The surface this nanobody covers, on a lipocalin-like domain-containing protein from Pseudomonadota, is a stretch of beta strands bordered by loops and a short helix. Its greasy and aromatic side chains lie among polar and charged ones. Nothing here is measured in a lab: structures and outcomes alike are computed.

Target: MTLVGAWLVDETDELALARLGNVLLEFDESGGLRYTIREHDKRQIINLRYRVEGSTIVTDQPSAPQVERTQFSFAEDGVLTLAFGGIPYRFVRAPGS

Starting nanobody: DVQLVESGGGLVHPGGSLRLSCAASGRTASSPTMGWFRQAPGKDREFVAAITWSGGNTYYADSVQGRFTISRDNDKNSVYLQMNSLKPEDTAVYYCAAHTQWFLSPKAEGYEYWGRGTQVTVSS

Backbone model:
């Protein structure tokens, strides 16, 4: 399983929908991560850099002094789990990704 | 300890302007995401605006788009909300919020830290 591709919040994960909302994550092969908030017919895109260290996604923002670390795993059904603040949130591959 | 302290609220006539400030300390001083929410009497708390640490990514509720501007000054550990063209429906207690994770959320449940709020009243 690979992070590369597009992921949507799993609609069955009620906590993820409540805390994150309608989010799309796009990991590219070059270390780019695009985070898209999709609400009320508008989209807001946040561009980040990422790298993988074991089971950890390390993200940074070029103009910020801090690095964020997020544990991740893949379930048997191919669902991506991201642990924000130690809380697992479920993401499914977007159609056509 | 963690503190978010809002200031700059007050009474203003319709069409007027206010600038809210939120000073962050402790764990929130370098939070990746900070935002503003508001709660009018008898209503649920609603999202107003959010900004990332870099200041390059902002998100606004439709009801304030074009009238409000969120900004931050990382040297002063502060986030600001410039509110222009104020309307009576903007009357609310405004809350500063922070989250220590990199995601940006329009949902109140996505924020870990909250200030006590500052009252904004838009009235004739």

Numbering is sequential along each chain, with no antibody scheme. Every mutant is built on the current lead, initially the starting nanobody, and compared with it.

If we make T52R/N57D in the binder's CDR2, do we lose affinity? Prediction: no, we gain it. Both positions still lie against the target's Ile46, and the longer Arg52 also reaches target Gln61. That reach may help, though the two substitutions cannot be separated. This mutant becomes the lead.

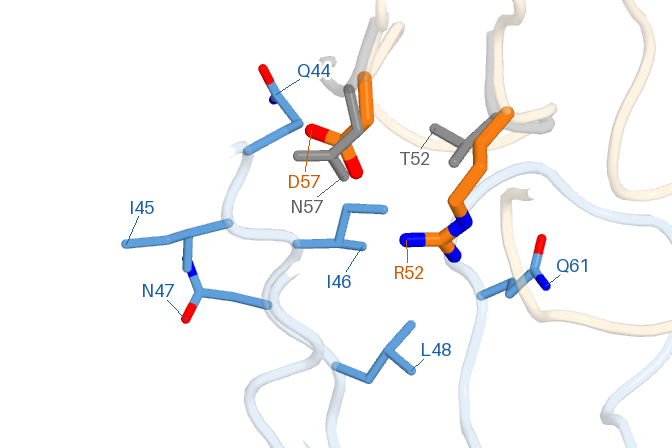
T52R/N57D near the target's Ile46 and Gln61, with old side chains in gray, new ones in orange and target residues in blue. Dashes in these pictures mark polar contacts in a single prediction; some don't hold up in repeat predictions, and the text doesn't count them.

Relative to the current lead, is F103I/L104Y, in CDR3, a tighter or a looser binder? Prediction: looser. Phe103 sits against the target's Leu20, Tyr35 and Phe84, whereas isoleucine misses Tyr35. Tyr104 keeps leucine's contacts with target Ile37 and Ile46 and its backbone hydrogen bond to Tyr35. The missing ring at 103 is a plausible but unisolated cause.

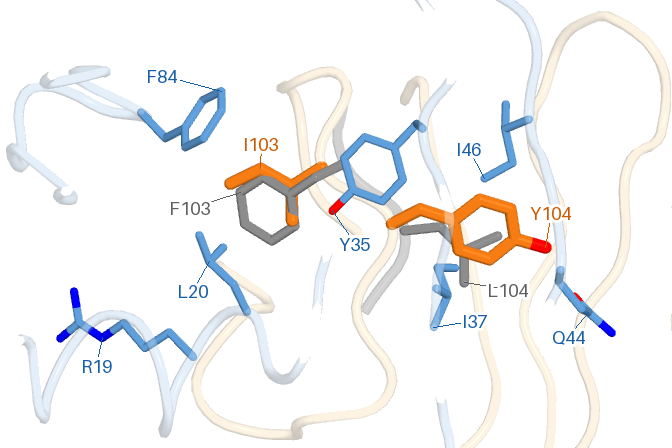
F103I/L104Y among the target's Leu20, Tyr35, Ile37, Ile46 and Phe84.

With W102K in CDR3, does the binder become less sticky? Prediction: yes, much less, and it has no reliable placement on the target. Trp102 nestles among the target's Tyr35, Leu48, Glu68 and Phe84 and hydrogen-bonds to Thr70. A thin, charged lysine probably cannot fill that largely hydrophobic space.

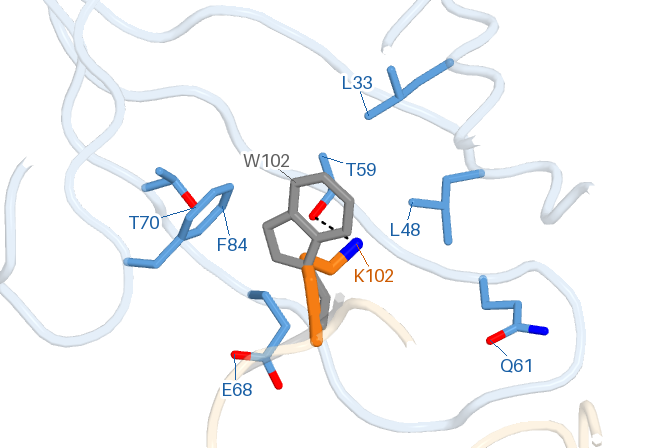
W102K beside the target's Leu48, Glu68, Thr70 and Phe84.

How does L104I/P106K in CDR3 rate as a modification? Prediction: very harmful, most likely, leaving no trustworthy bound structure. In the lead, Leu104 meets the target's Ile37 and Ile46, and Pro106 meets Ile37 and Glu39. Branching near the backbone or losing proline's rigidity could each upset the loop.

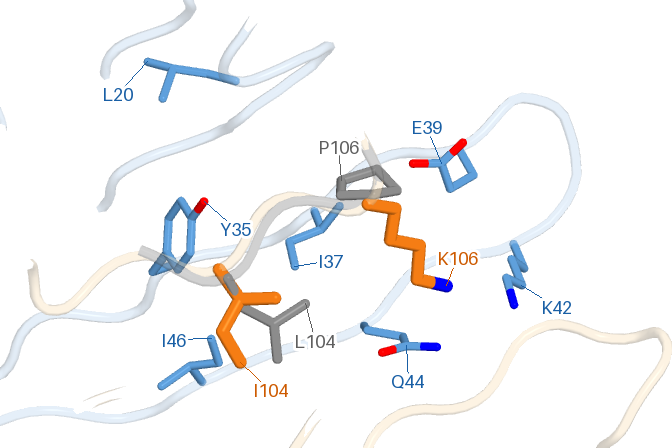
L104I/P106K with the target's Tyr35, Ile37, Glu39 and Ile46.

If we make S105F in CDR3, does affinity drop? Prediction: yes, steeply, and the binding position becomes uncertain. Ser105 hydrogen-bonds to the backbone of Arg19 in the target's helix. Phenylalanine has no hydroxyl to offer and is probably too bulky here.

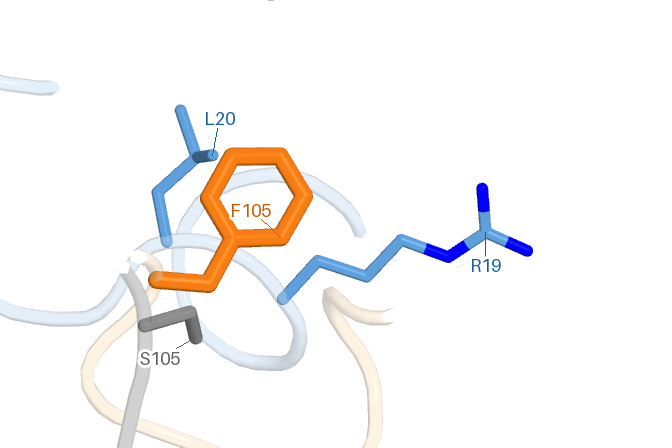
S105F next to the target's Arg19 and Leu20.

Is Q101L/K107R, also in CDR3, tighter or looser than the lead? Prediction: neither; affinity is about the same. Leu101 gives up glutamine's hydrogen bond to the target's Gly85 backbone but touches Leu20 as well as Phe84. Arg107 trades lysine's contact with target Ala18 for a hydrogen bond to the Leu17 backbone and a salt bridge with Glu39. Gains and losses may cancel, and the lead stays.

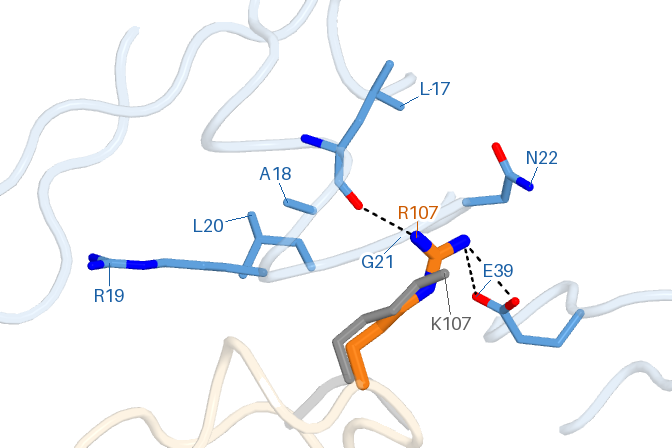
K107R near the target's Leu17, Arg19, Gly21 and Glu39.

Does L104W/K107V in CDR3 make the binder less sticky? Prediction: yes, far less, with no dependable model of the complex. Tryptophan may crowd the spot Leu104 fills by the target's Ile37 and Ile46. Valine may be too short to follow Lys107 along target Ala18, Arg19 and Gly21. Either could be responsible.

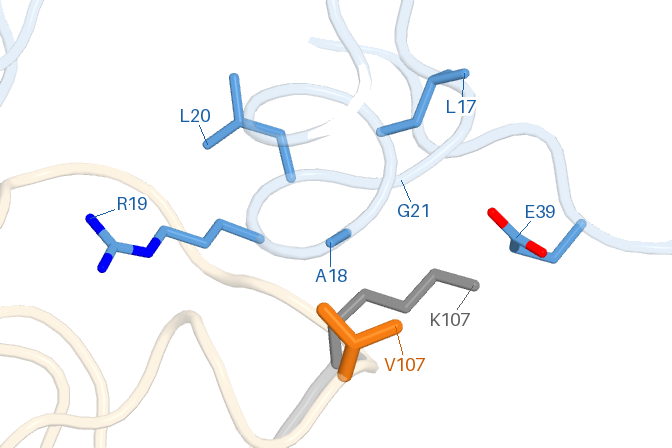
K107V, laid onto the earlier design's pose, near the target's Ala18, Arg19 and Gly21.

How should we rate P32K in CDR1? Prediction: highly beneficial, most likely. Proline only grazes the target's Glu68, while lysine lies against it and forms a salt bridge. CDR2 adjusts too: Ser54 and Asp57 gain hydrogen bonds to target Ala64 and Gln61, while Arg52 and Trp53 shed some contacts. The new charge pair is the likeliest explanation, and this mutant takes the lead.

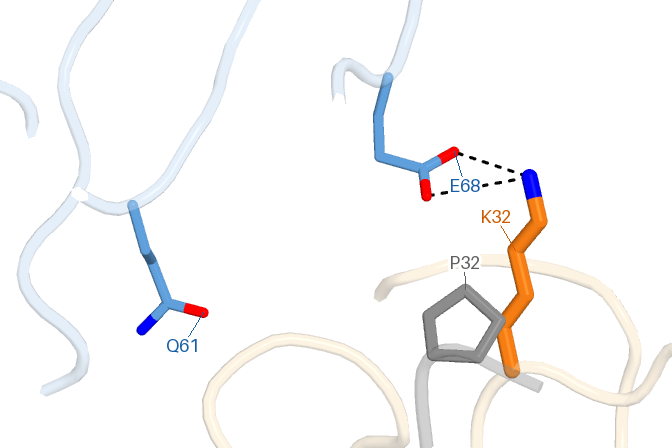
P32K with the target's Gln61 and Glu68.

If we make W53L/S105T, in CDR2 and CDR3, do we lose affinity? Prediction: no, it rises. Trp53 rests on the target's Gln66, whereas leucine finds no lasting partner. Thr105 keeps serine's hydrogen bond to the target's Arg19 backbone, adds one to the Leu20 backbone and nestles against Leu20. That closer fit may explain the gain, though it is not tested alone. Both substitutions carry forward.

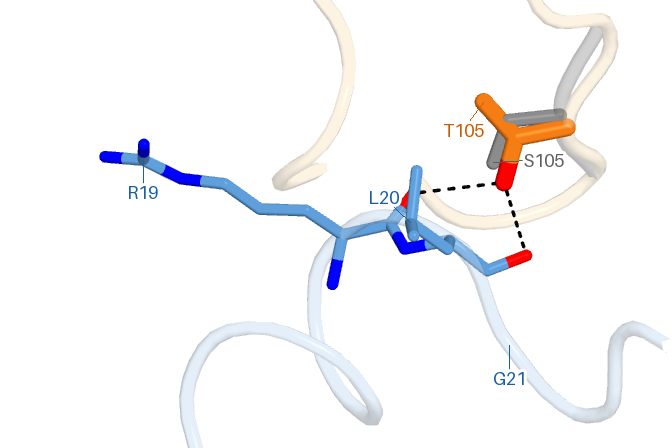
S105T beside the target's Arg19, Leu20 and Gly21.

Compared with the current lead, is K107Y in CDR3 tighter or looser? Prediction: neither; the two roughly match. Tyrosine keeps the target's Arg19 and Gly21 as neighbors and exchanges Ala18 for Leu20. Elsewhere, the salt bridge to target Glu68 passes from Lys32 to Arg52. A positive charge at 107 seems dispensable, but the lead keeps its lysine.

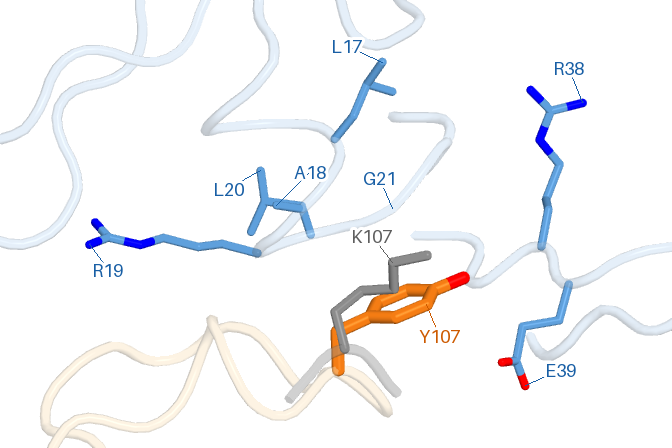
K107Y along the target's Ala18, Arg19, Leu20 and Gly21.

With F103L in CDR3, is the binder less sticky? Prediction: yes, much less. Leucine touches the same target residues as phenylalanine: Leu20, Tyr35 and Phe84. However, the binder's Trp102 loses target Tyr35, and Gln101 loses its hydrogen bond to Gly85. The ring may both fill this patch and brace its neighbors.

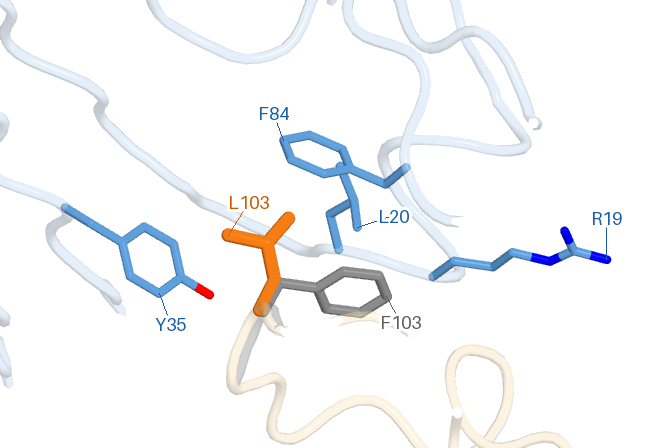
F103L among the target's Leu20, Tyr35 and Phe84.

How does S54N/A108E, in CDR2 and CDR3, rate? Prediction: beneficial, most likely. Ser54 only brushes the target, but asparagine lies against target Gln66 and hydrogen-bonds to its backbone and to Glu68. Position 108 makes no consistent contact before or after, so the amide is the more obvious, though unproven, contributor. This is the new lead.

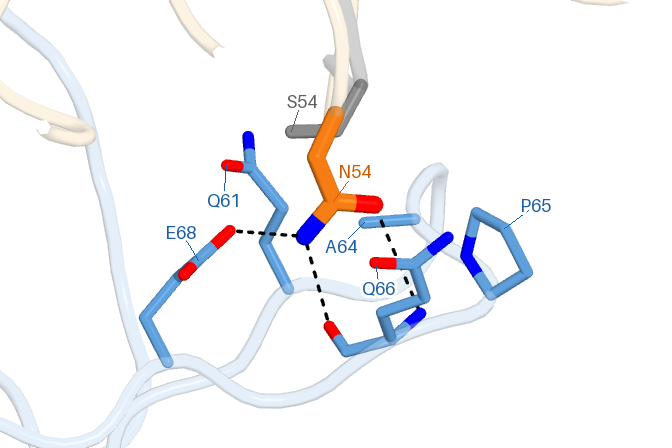
S54N near the target's Gln61, Gln66 and Glu68.

If we make D57S/Q101P, in CDR2 and CDR3, does it cost affinity? Prediction: yes, affinity falls. Serine preserves aspartate's contact with the target's Ile46 and hydrogen bond to Gln61. Pro101 retains target Phe84 but loses Gly85, hydrogen bond included, and Thr105 no longer leans on target Leu20. Proline may distort CDR3, though serine could share the blame.

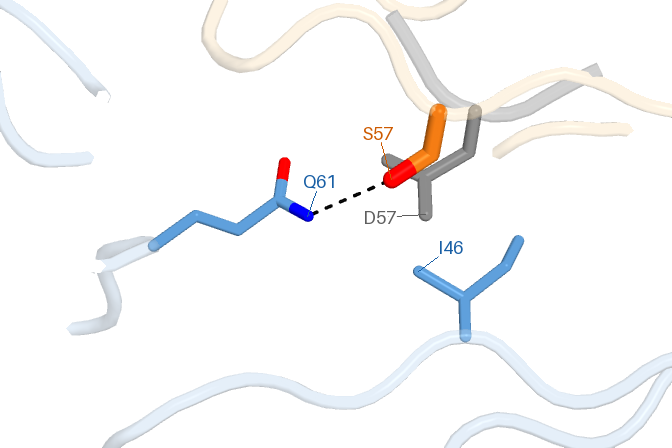
D57S with the target's Ile46 and Gln61.

Is N54D/D57P in CDR2 a tighter or a looser binder than the lead? Prediction: far looser. Asp54 loses asparagine's hydrogen bonds to the target's Gln66 and Glu68 and puts a negative charge near that glutamate. Pro57 still touches target Ile46, but both it and Arg52 lack the lead's hydrogen bonds to Gln61. Repulsion and a broken polar network probably combine.

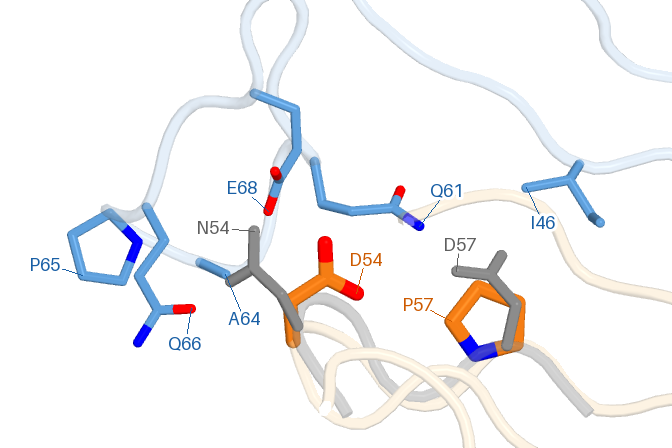
N54D/D57P near the target's Ile46, Gln61, Gln66 and Glu68.

Does R52N/T58P in CDR2 leave the binder less sticky? Prediction: yes, by a wide margin. Asn52 hardly reaches the target's Gln61, which arginine hydrogen-bonds, while Pro58 keeps threonine's backbone bond to target Gln44. Asp57 loses target Ile46 and Gln61, and Asn54 loses its bond to Gln66, suggesting that one or both substitutions unsettle the loop.

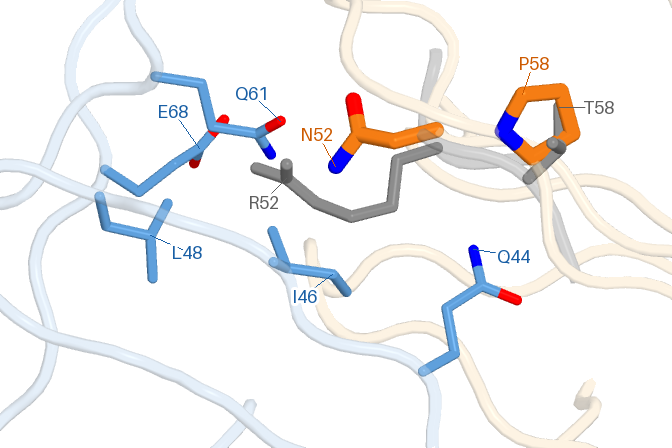
R52N/T58P with the target's Gln44, Ile46 and Gln61.

How should we rate D57N/T105I, in CDR2 and CDR3? Prediction: very harmful, most likely, with no credible docked position. Isoleucine lacks the hydroxyl that Thr105 offers the target's Arg19 and Leu20 backbone, echoing S105F. Asparagine removes Asp57's charge beside target Ile46 and Gln61, but the starting design docks with Asn57, so suspicion falls mainly on 105.

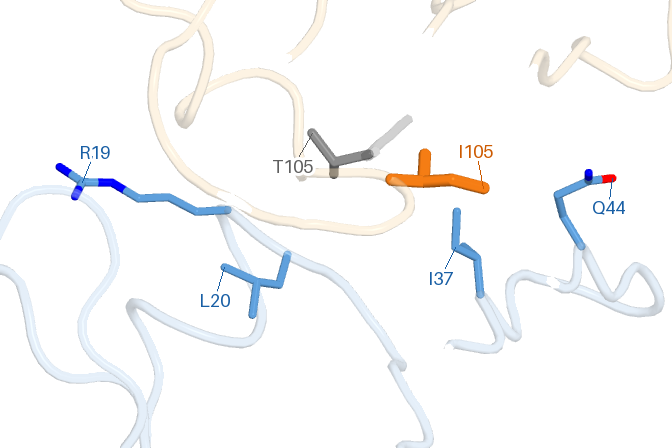
T105I, laid onto the earlier design's pose, beside the target's Arg19 and Leu20.

If we make R52P/Y59F in CDR2, do we lose affinity? Prediction: yes, a great deal. Pro52 has no stable contact, so arginine's bond to the target's Gln61 goes. Phe59 keeps target Ile37 and Gln44 but loses Lys42. Asn54 and Asp57 lose the same contacts as in R52N/T58P, hinting that Arg52 helps organize the loop.

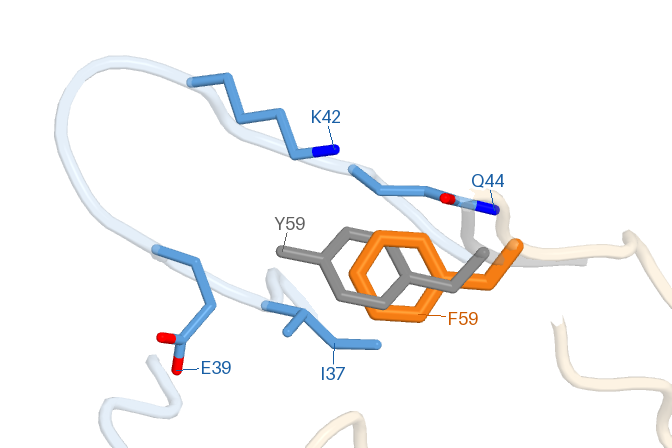
Y59F among the target's Ile37, Lys42 and Gln44.

Relative to the current lead, is F103W/T105P in CDR3 tighter or looser? Prediction: much looser. Trp103 keeps the target's Leu20, Tyr35 and Phe84 and adds a hydrogen bond to the Arg19 backbone. Pro105, though, forfeits both of threonine's hydrogen bonds, and Leu104 and Lys107 lose contacts too. The missing hydroxyl fits the earlier results at 105, but the larger ring may also contribute.

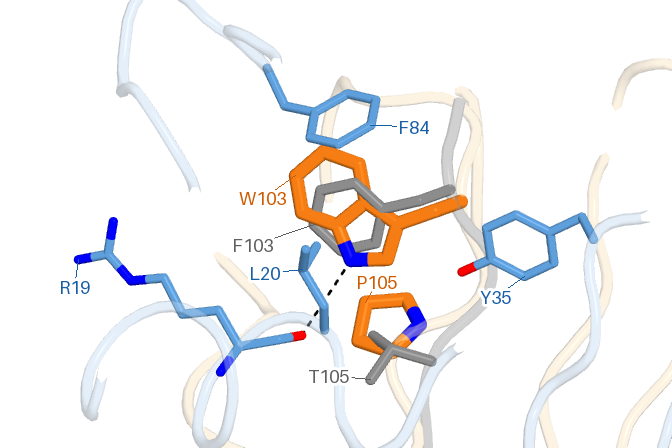
F103W/T105P with the target's Arg19, Leu20, Tyr35 and Phe84.

The best design overall is the lead that emerges from S54N/A108E. It carries P32K/T52R/W53L/S54N/N57D/S105T/A108E and is predicted to bind far better than the starting nanobody, with a confidently modelled interface.

Final nanobody: DVQLVESGGGLVHPGGSLRLSCAASGRTASSKTMGWFRQAPGKDREFVAAIRLNGGDTYYADSVQGRFTISRDNDKNSVYLQMNSLKPEDTAVYYCAAHTQWFLTPKEEGYEYWGRGTQVTVSS

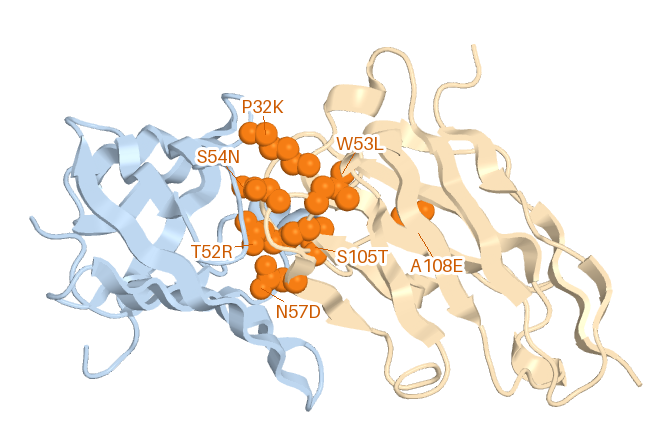
The whole final complex, with the target in pale blue, the binder in pale orange and side chains that differ from the start as orange spheres.

So what does this target want? The predictions favor an aromatic core in CDR3, with Trp102 and Phe103 against the target's Tyr35 and Phe84. Leu104 and Pro106 cover target Ile37 and look worth keeping, although they are only changed in pairs. Position 105 favors a small side chain with a hydroxyl for the backbone of the target's helix, while 107 accepts lysine, arginine or tyrosine.

Around that core, the predictions favor polar partners: Lys32 and Asn54 for the target's Glu68, and Arg52 and Asp57 for its Gln61. They argue against lysine at 102, an aliphatic side chain at 103, losing the hydroxyl at 105 and placing a negative charge beside target Glu68. Every mutant that brings a new proline into CDR2 or CDR3 also fares worse, though always alongside a second substitution.